Nanobody substitutions against a cupin domain-containing protein from Chryseobacterium

Target sequence: MGKSYLAPLTSNKDVNVPLSNVTFEPGCRNNWHSHTGGQLLIVVGGEGLYQERGKPVRRLKPGDIVEIAPNVEHWHGATADNWFSHLATNGNPQTNQNIWLEAVSDEEFAEANKK

Starting nanobody, numbered sequentially like the target: QVQLVESGGGLVQAGDSLRLSCAASGRTINSLAVAWFRQAPGKEREFVAAIAPGGDQSYYADSVRGRFTISKDNAKNTVNLRMNSLKSEDTAIYYCAADKNGDPSWGYYAEYFDYWGQGTQVTVSS

Folding the sequences together gives this model.
């Protein structure tokens, strides 16, 4: 949902750490999804939201690190009022598979934005 | 098996706009992450833009942000790249690619995509 911007930061295949910066416009969020290799998010700017299936929303600020365990269903994105930027890399990049699920509804997103 | 066919390339002048299309067969585009890559002479393929399966989530390389727009046409099973304010630096072969696992944000390197089109040439003269 919304527009986001991706900047690949690494290109050396021998290092084998595909790292990118992802920036979300206010209100932009991805669908629920999981990664078989897990994922690491490193927040570098703005204000974000992160939620695992069945758990409370976590607000994110610069300096926060999110370790997303293999196969955990989650979503993340910008808050309704602020942009959000993070670095990202998936664990086990050679074998990682991503499973995309349903969209985060406007109702779920409004609830997630409540402080 | 998924097949991808690009169209819409051509010769244009700097500042012009151009629209590329990527027609998919074998699977619906809603089940795929679809990306555009480009390759200029003497360079490696680079990521341009991607669109996530089943959602409105789109991603752009910084070099094209604000100028290019990726979108879906579900009725035609196509992904489109509208390219505005073209520069000579945009001259390249543009490739459509798809990831069966549906994560465009982590497949910035060509080796992470399962399916590839044959490419369409875009040439921007000054």
């Amino acid at each position: 949902m919304g527009k986001s911007y991706l900047a690949p930061l690494t290109s050396n295949k021998d290092v084998n750490v595909p790292l990118s910066n992802v920036t979300f416009e206010p209100g932009c969020r991805n669908n629920w999804h999981s990664h078989t290799g897990g994922q690491l998010l490193i927040v570098v700017g703005g204000e974000g939201l992160y939620q695992e299936r069945g758990k409370p929303v976590r607000r994110l600020k610069p300096g926060d690190i999110v370790e997303i365990a293999p196969n955990v269903e989650h979503w993340h994105g910008a808050t309704a009022d602020n942009w959000f930027s993070h670095l990202a890399t998936n664990g086990n990049p050679q074998t990682n598979q991503n499973i995309w699920l349903e969209a985060v509804s406007d109702e779920e997103f409004a609830e997630a934005n409540k402080k | 098996q998924v097949q991808l066919v690009e169209s819409g390339g051509g010769l244009v002048q700097a500042g012009d706009s151009l629209r590329l299309s990527c027609a998919a067969s074998g699977r619906t585009i809603n089940s795929l992450a679809v990306a555009w890559f480009r390759q200029a002479p003497g360079k490696e393929r680079e990521f341009v833009a991607a669109i996530a399966p089943g959602g409105d989530q789109s991603y752009y390389a910084d070099s094209v942000r604000g100028r290019f727009t990726i979108s879906k046409d579900n009725a035609k099973n196509t992904v489109n790249l509208r390219m505005n304010s073209l520069k000579s630096e945009d001259t390249a072969i543009y490739y459509c690619a798809a990831d069966k696992n549906g994560d465009p944000s982590w497949g910035y390197y060509a080796e992470y995509f399962d399916y590839w089109g044959q490419g369409t040439q875009v040439t921007v003269s000054s």

Every structure and binding outcome described here is a computed prediction, and none was measured.

1. The first round made P53A in the nanobody's CDR2, and the calculation disfavored it. The proline ring had rested against target W100. The alanine variant could not be placed on the target with confidence, so its contacts were uncertain. The ring may have mattered as a nonpolar surface, as a restraint on the loop, or both. Proline was retained.

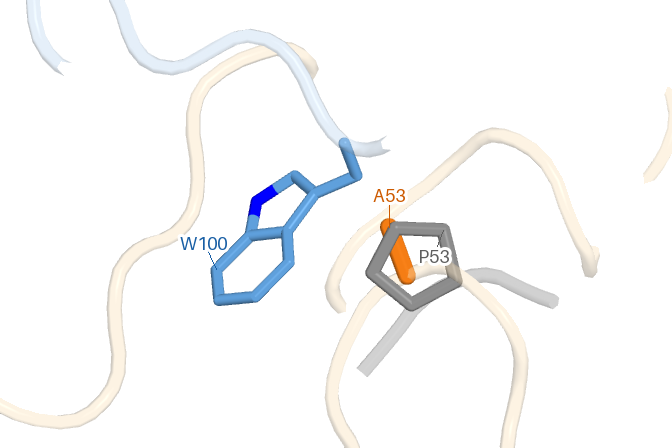
P53A beside target W100, with the old side chain in gray, the new one in orange and target residues in blue. Here and below, any dashes link polar atoms that lie close in one sampled model; only those that persist from model to model count as bonds in the text.

2. D103F, in CDR3, left predicted affinity about level. The aspartate had lain against target N98, which the phenylalanine only grazed. Elsewhere, binder Y59 left target V22, and binder Y109 lost a hydrogen bond to target T10. The added aromatic surface apparently found little to cover, and the starting design remained the running best.

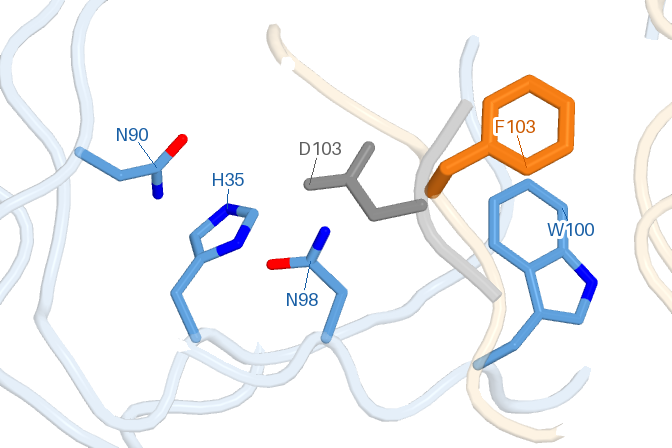
D103F with target H35, N90, N98 and W100.

3. Y59W, in CDR2, was predicted to stabilize the complex and became the running best. The tyrosine had touched target V22, whereas the tryptophan reached target S4 and W100, and the nanobody shifted on the target. Binder Q57, D62 and Y112 gained hydrogen bonds, while Y109 lost its bonds to target T10. The benefit could have come from the broader ring or from the rearrangement as a whole.

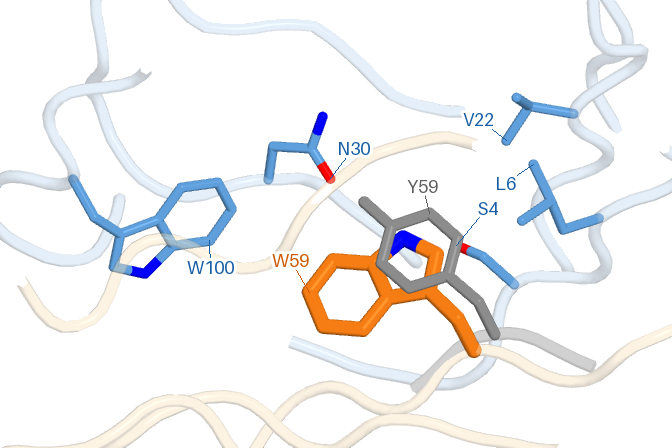
Y59W with target S4, L6, V22, N30 and W100.

4. With A52E in CDR2, predicted affinity fell. The alanine had made no lasting contact. The glutamate met target W100 but formed no hydrogen bond with the target, while binder Q57 lost its bond to target N30 and framework F47 parted from target L6. Bringing a carboxylate into an interface without a polar partner is usually costly, and that may have applied here. The substitution was dropped.

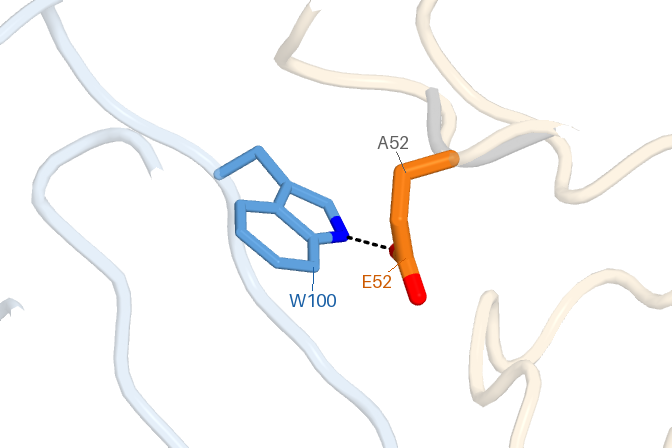
A52E with target W100, the old binder laid onto the new pose.

5. The calculation favored D56G, in CDR2, and it was carried forward. The aspartate had touched target M1 and formed a main-chain hydrogen bond with target G2. Glycine kept that bond, which needed no side chain, and binder W59 gained contact with target L6. Glycine tolerates backbone angles that strain other residues, so it may have eased the loop's fit against the start of the target chain.

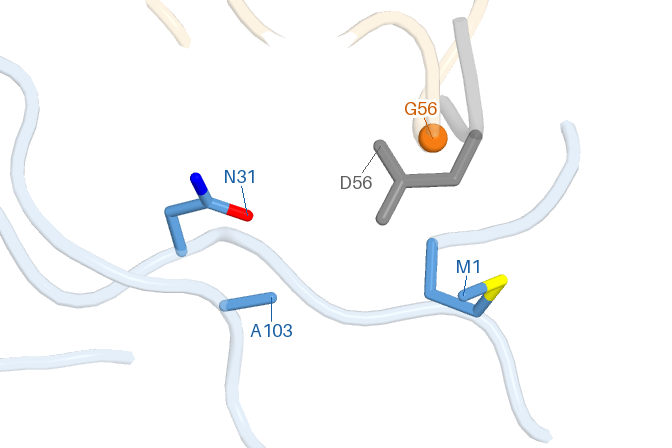
D56G with target M1, N31 and A103.

6. A33V, in CDR1, was predicted to be helpful and joined the running best. The alanine had no consistent partner, but valine reached target W100. Binder Y108 also gained a hydrogen bond to the backbone of target T10. A slightly larger nonpolar side chain plausibly filled space beside the indole without bringing in a polar group that needed satisfying.

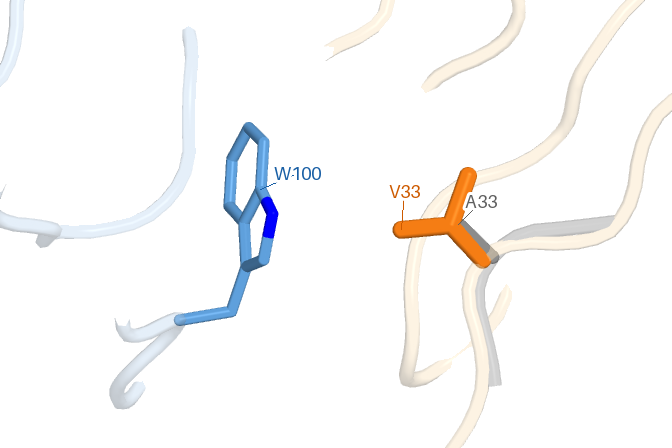
A33V with target W100.

7. This round combined W106F/E111D in CDR3, and predicted affinity rose. The tryptophan had contacted target P18, N90 and P93, while the smaller phenylalanine settled against the strand bearing target A88, T89 and N90. Aspartate preserved the glutamate's salt bridge to target K13. Binder Y108 moved from target P8 to K13 and lost its bond to T10. A better fit of the ring was one possible cause, but neither substitution was tested alone. Both were carried forward.

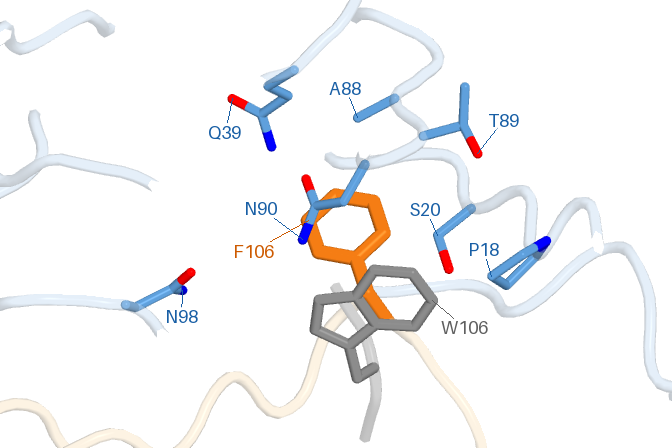
W106F with target P18, S20, Q39, A88, T89, N90 and N98.

8. A52E was tried on the updated running best and was predicted to be harmless, though no improvement. Where alanine still lacked a partner, glutamate now touched target N30, N31 and W100 and hydrogen-bonded to the N31 backbone. In exchange, binder G56 lost its bond to target G2, and binder Q57 lost one to target N30. Finding a polar partner may explain why glutamate fared better than in round 4. It was not adopted.

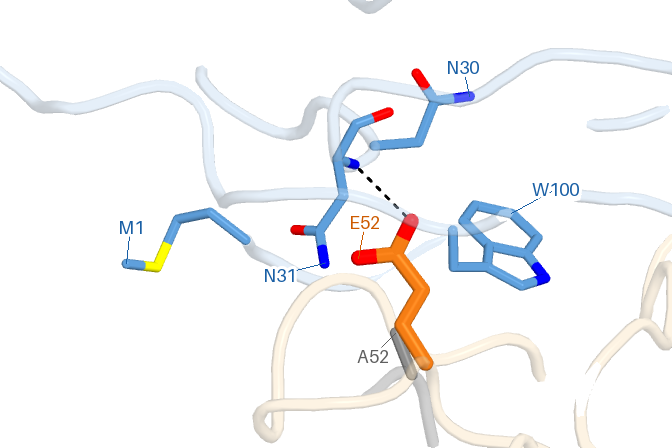
A52E with target M1, N30, N31 and W100.

9. G56P/S58D in CDR2, together with G102A in CDR3, was predicted to destabilize the complex severely and was discarded. Proline touched target M1 but, having no amide hydrogen, could not donate a main-chain bond, and the link to target G2 disappeared. D58 kept the serine's backbone bonds to target G2 and S4. A102 lost the glycine's backbone bond to target W100, and binder P53 lost its own to target N31. Replacing either glycine could have strained a loop, but the blame could not be divided.

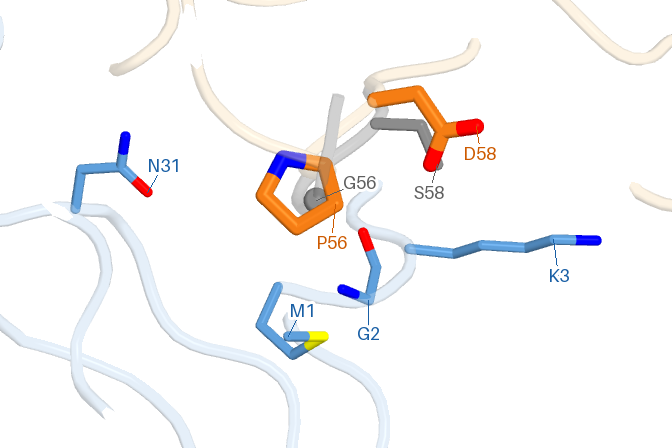
S58D and G56P with target M1, G2, K3 and N31.

10. S105E, in CDR3, made little difference to the predicted affinity. Glutamate kept the serine's backbone hydrogen bond to target S20 and added contacts with target L6 and V22, while binder G56 lost its bond to target G2. Those nonpolar neighbors offered nothing to a charge, which may be why the longer reach earned nothing. Serine stayed.

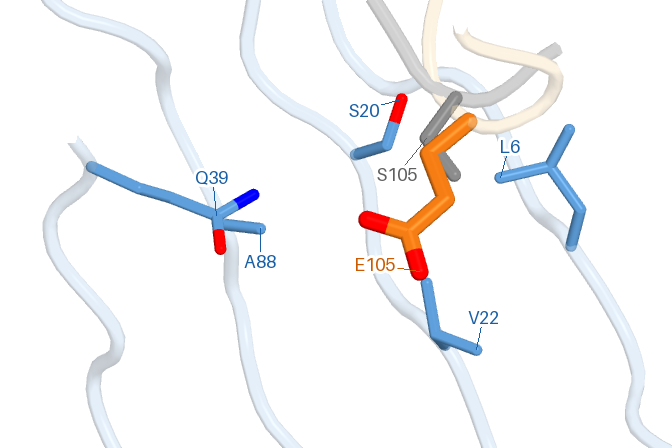
S105E with target L6, S20, V22, Q39 and A88.

11. Predicted affinity fell sharply with G56E in CDR2. Glutamate retained the main-chain bond to target G2, touched target M1 and hydrogen-bonded to target N31. However, binder P53 lost its backbone bond to N31, and binder S58 and N101 lost bonds to target S4 and N98, respectively. The new side chain seemed to gain its contacts at the expense of the surrounding backbone, and glycine was kept.

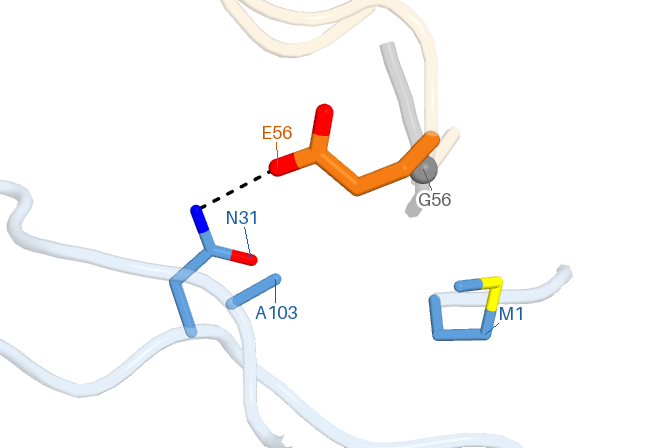
G56E with target M1, N31 and A103.

12. The CDR3 combination K100R/Y108F/Y112W was strongly disfavored by the calculation. The lysine had skimmed target N98 and W100, and arginine held no lasting contact. F108 lay against target L6, where the tyrosine had met target K13. W112 reached target P18, where its predecessor had only brushed target P93 and N96. Binder V33 also left target W100, and binder P53 and S58 lost backbone bonds. This round alone could not single out a cause, and all three were dropped.

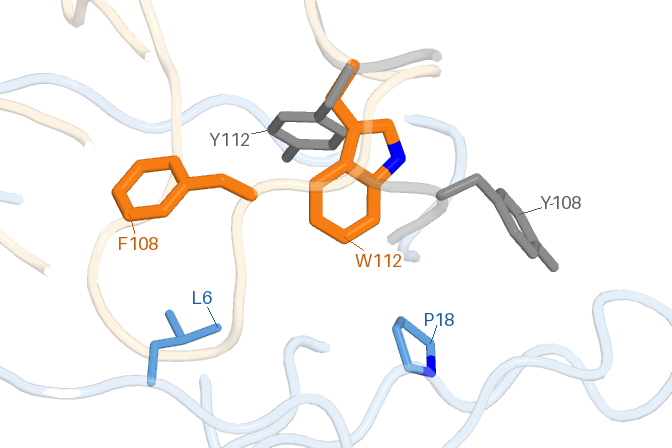
Y108F and Y112W with target L6 and P18, the old binder laid onto the new pose.

13. S105A, in CDR3, was neutral in the calculation and was not kept. Alanine made the same backbone hydrogen bond to target S20, and neighboring binder F106 gained contact with target L19 and S20. Since serine, glutamate and alanine performed alike, this position appeared to contribute mainly through its main chain.

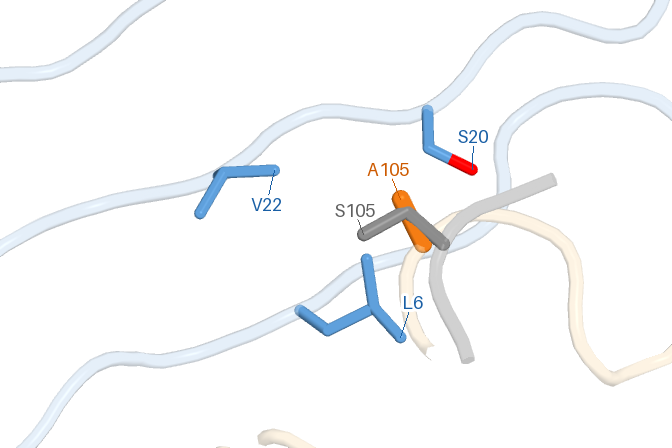
S105A with target L6, S20 and V22.

14. G56N, in CDR2, was predicted to be very harmful. Asparagine kept the glycine's main-chain bond to target G2 and added bonds to target M1 and N31. As with glutamate, binder P53 and S58 lost backbone bonds to target N31 and S4, respectively. Asparagine is uncharged, so charge alone could not explain the preference for glycine, which remained in place. Together with the aspartate and proline variants, this suggested that the loop fitted best without a side chain here.

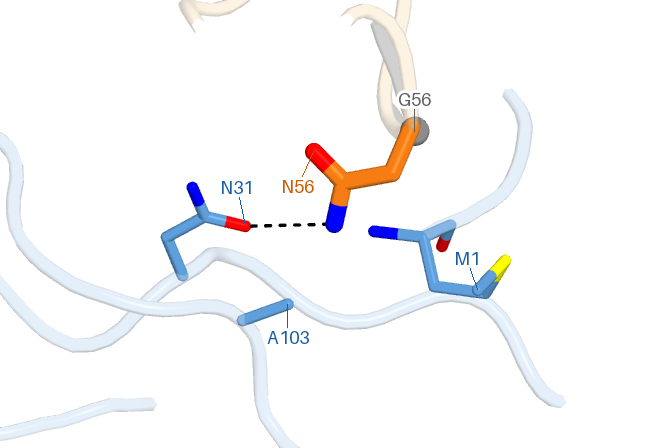
G56N with target M1, N31 and A103.

15. Y108F, in CDR3, was tested alone and was predicted to destabilize the complex greatly. The ring again traded target K13 for L6, and the CDR2 backbone bonds from binder P53 and S58 to target N31 and S4 were again lost. This substitution could therefore have accounted for the decline in round 12. The hydroxyl evidently mattered, although it had no steady hydrogen bond to the target in the running best, and the contacts did not explain so large an effect. Tyrosine was retained.

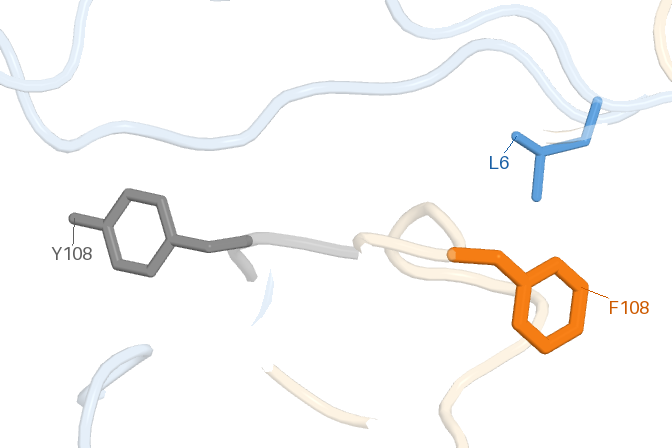
Y108F with target L6, the old binder laid onto the new pose.

16. A52E/W59Y in CDR2, joined by K100P in CDR3, was favored by the calculation and became the running best. Unlike alanine, E52 lay against target N30 and W100 and hydrogen-bonded to the backbone of target N31. The restored tyrosine returned to target V22, giving up the tryptophan's contact with W100. Proline, like lysine, only skimmed target N98 and W100. Binder G55 and G56 formed main-chain bonds with target M1, while G56 released target G2. The smaller ring may have made room for glutamate, and proline may have stiffened CDR3, but no variant separated these effects.

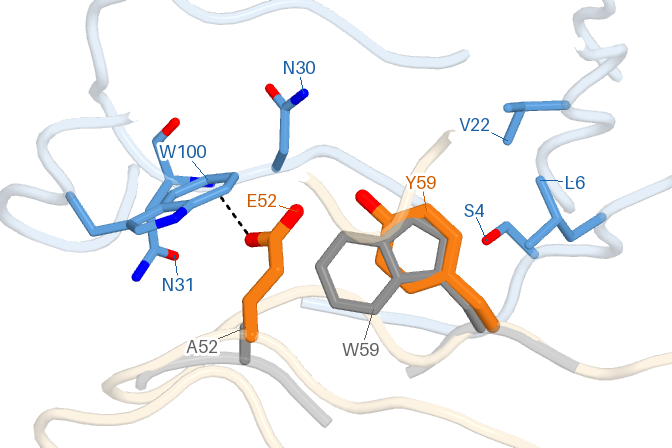
W59Y and A52E with target S4, L6, V22, N30, N31 and W100.

17. E52I/P100T, in CDR2 and CDR3 respectively, lowered predicted affinity and was not kept. Isoleucine touched target N30, N31 and W100 but could not reproduce the glutamate's hydrogen bond to the N31 backbone. Threonine stayed as peripheral as proline had been. Binder G56 and Q57 also lost bonds to the backbones of target M1 and N30, respectively. Either the missing polar group or a looser CDR3 could have been responsible.

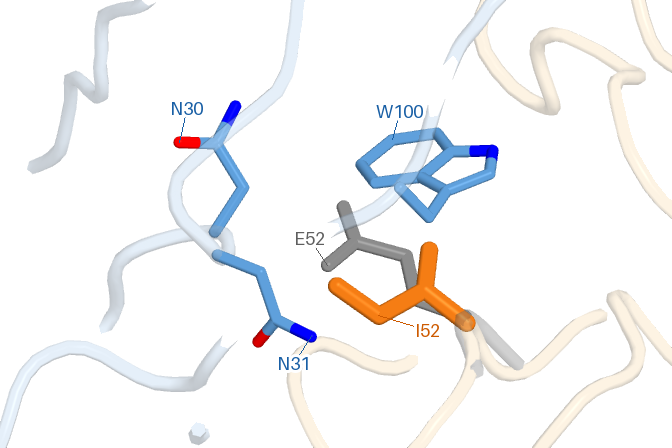
E52I with target N30, N31 and W100.

The best design overall came from round 16 and differed from the start by A33V/A52E/D56G/K100P/W106F/E111D. Its modelled interface was confident, and its predicted affinity was far higher than that of the starting nanobody.

Final sequence: QVQLVESGGGLVQAGDSLRLSCAASGRTINSLVVAWFRQAPGKEREFVAAIEPGGGQSYYADSVRGRFTISKDNAKNTVNLRMNSLKSEDTAIYYCAADPNGDPSFGYYADYFDYWGQGTQVTVSS

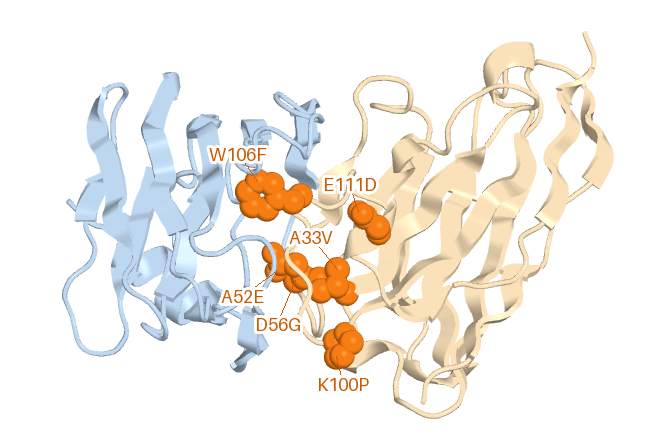
The whole final complex, with the target in pale blue, the binder in pale orange and side chains that differ from the start as orange spheres.

The predictions favored a binder that paired its backbone with the target's first residues, M1 to L6, through G55, G56, S58 and framework Y60. Glycine was preferred at binder position 56. Target W100 was best served by compact nonpolar side chains, with binder V33 and P53 against it and P104 alongside. Binder Q57 and E52 supplied polar partners around target N30 and N31, although glutamate at 52 featured in a gain only alongside Y59 and P100. Position 59 held an aromatic ring throughout, and the choice between tyrosine and tryptophan appeared to depend on its neighbors.

In CDR3, the favored design placed F106 against target P18 to S20 and A88 to N90, and a short acid at 111 opposite target K13. It kept tyrosine at 108, which lay against target L6, P8 and S20 and hydrogen-bonded to the L19 backbone. Binder N101, G102 and D103 formed hydrogen bonds around target N98, while position 105 tolerated every side chain tried.

The calculations argued against adding a side chain at binder position 56, replacing P53 with alanine or removing the hydroxyl of Y108, and extra bulk at 103 or 105 brought no benefit. Every large predicted loss coincided with breaking the bond between the binder's P53 backbone and target N31, so the predictions favored preserving the CDR2 backbone fit over adding side-chain contacts that disturbed it.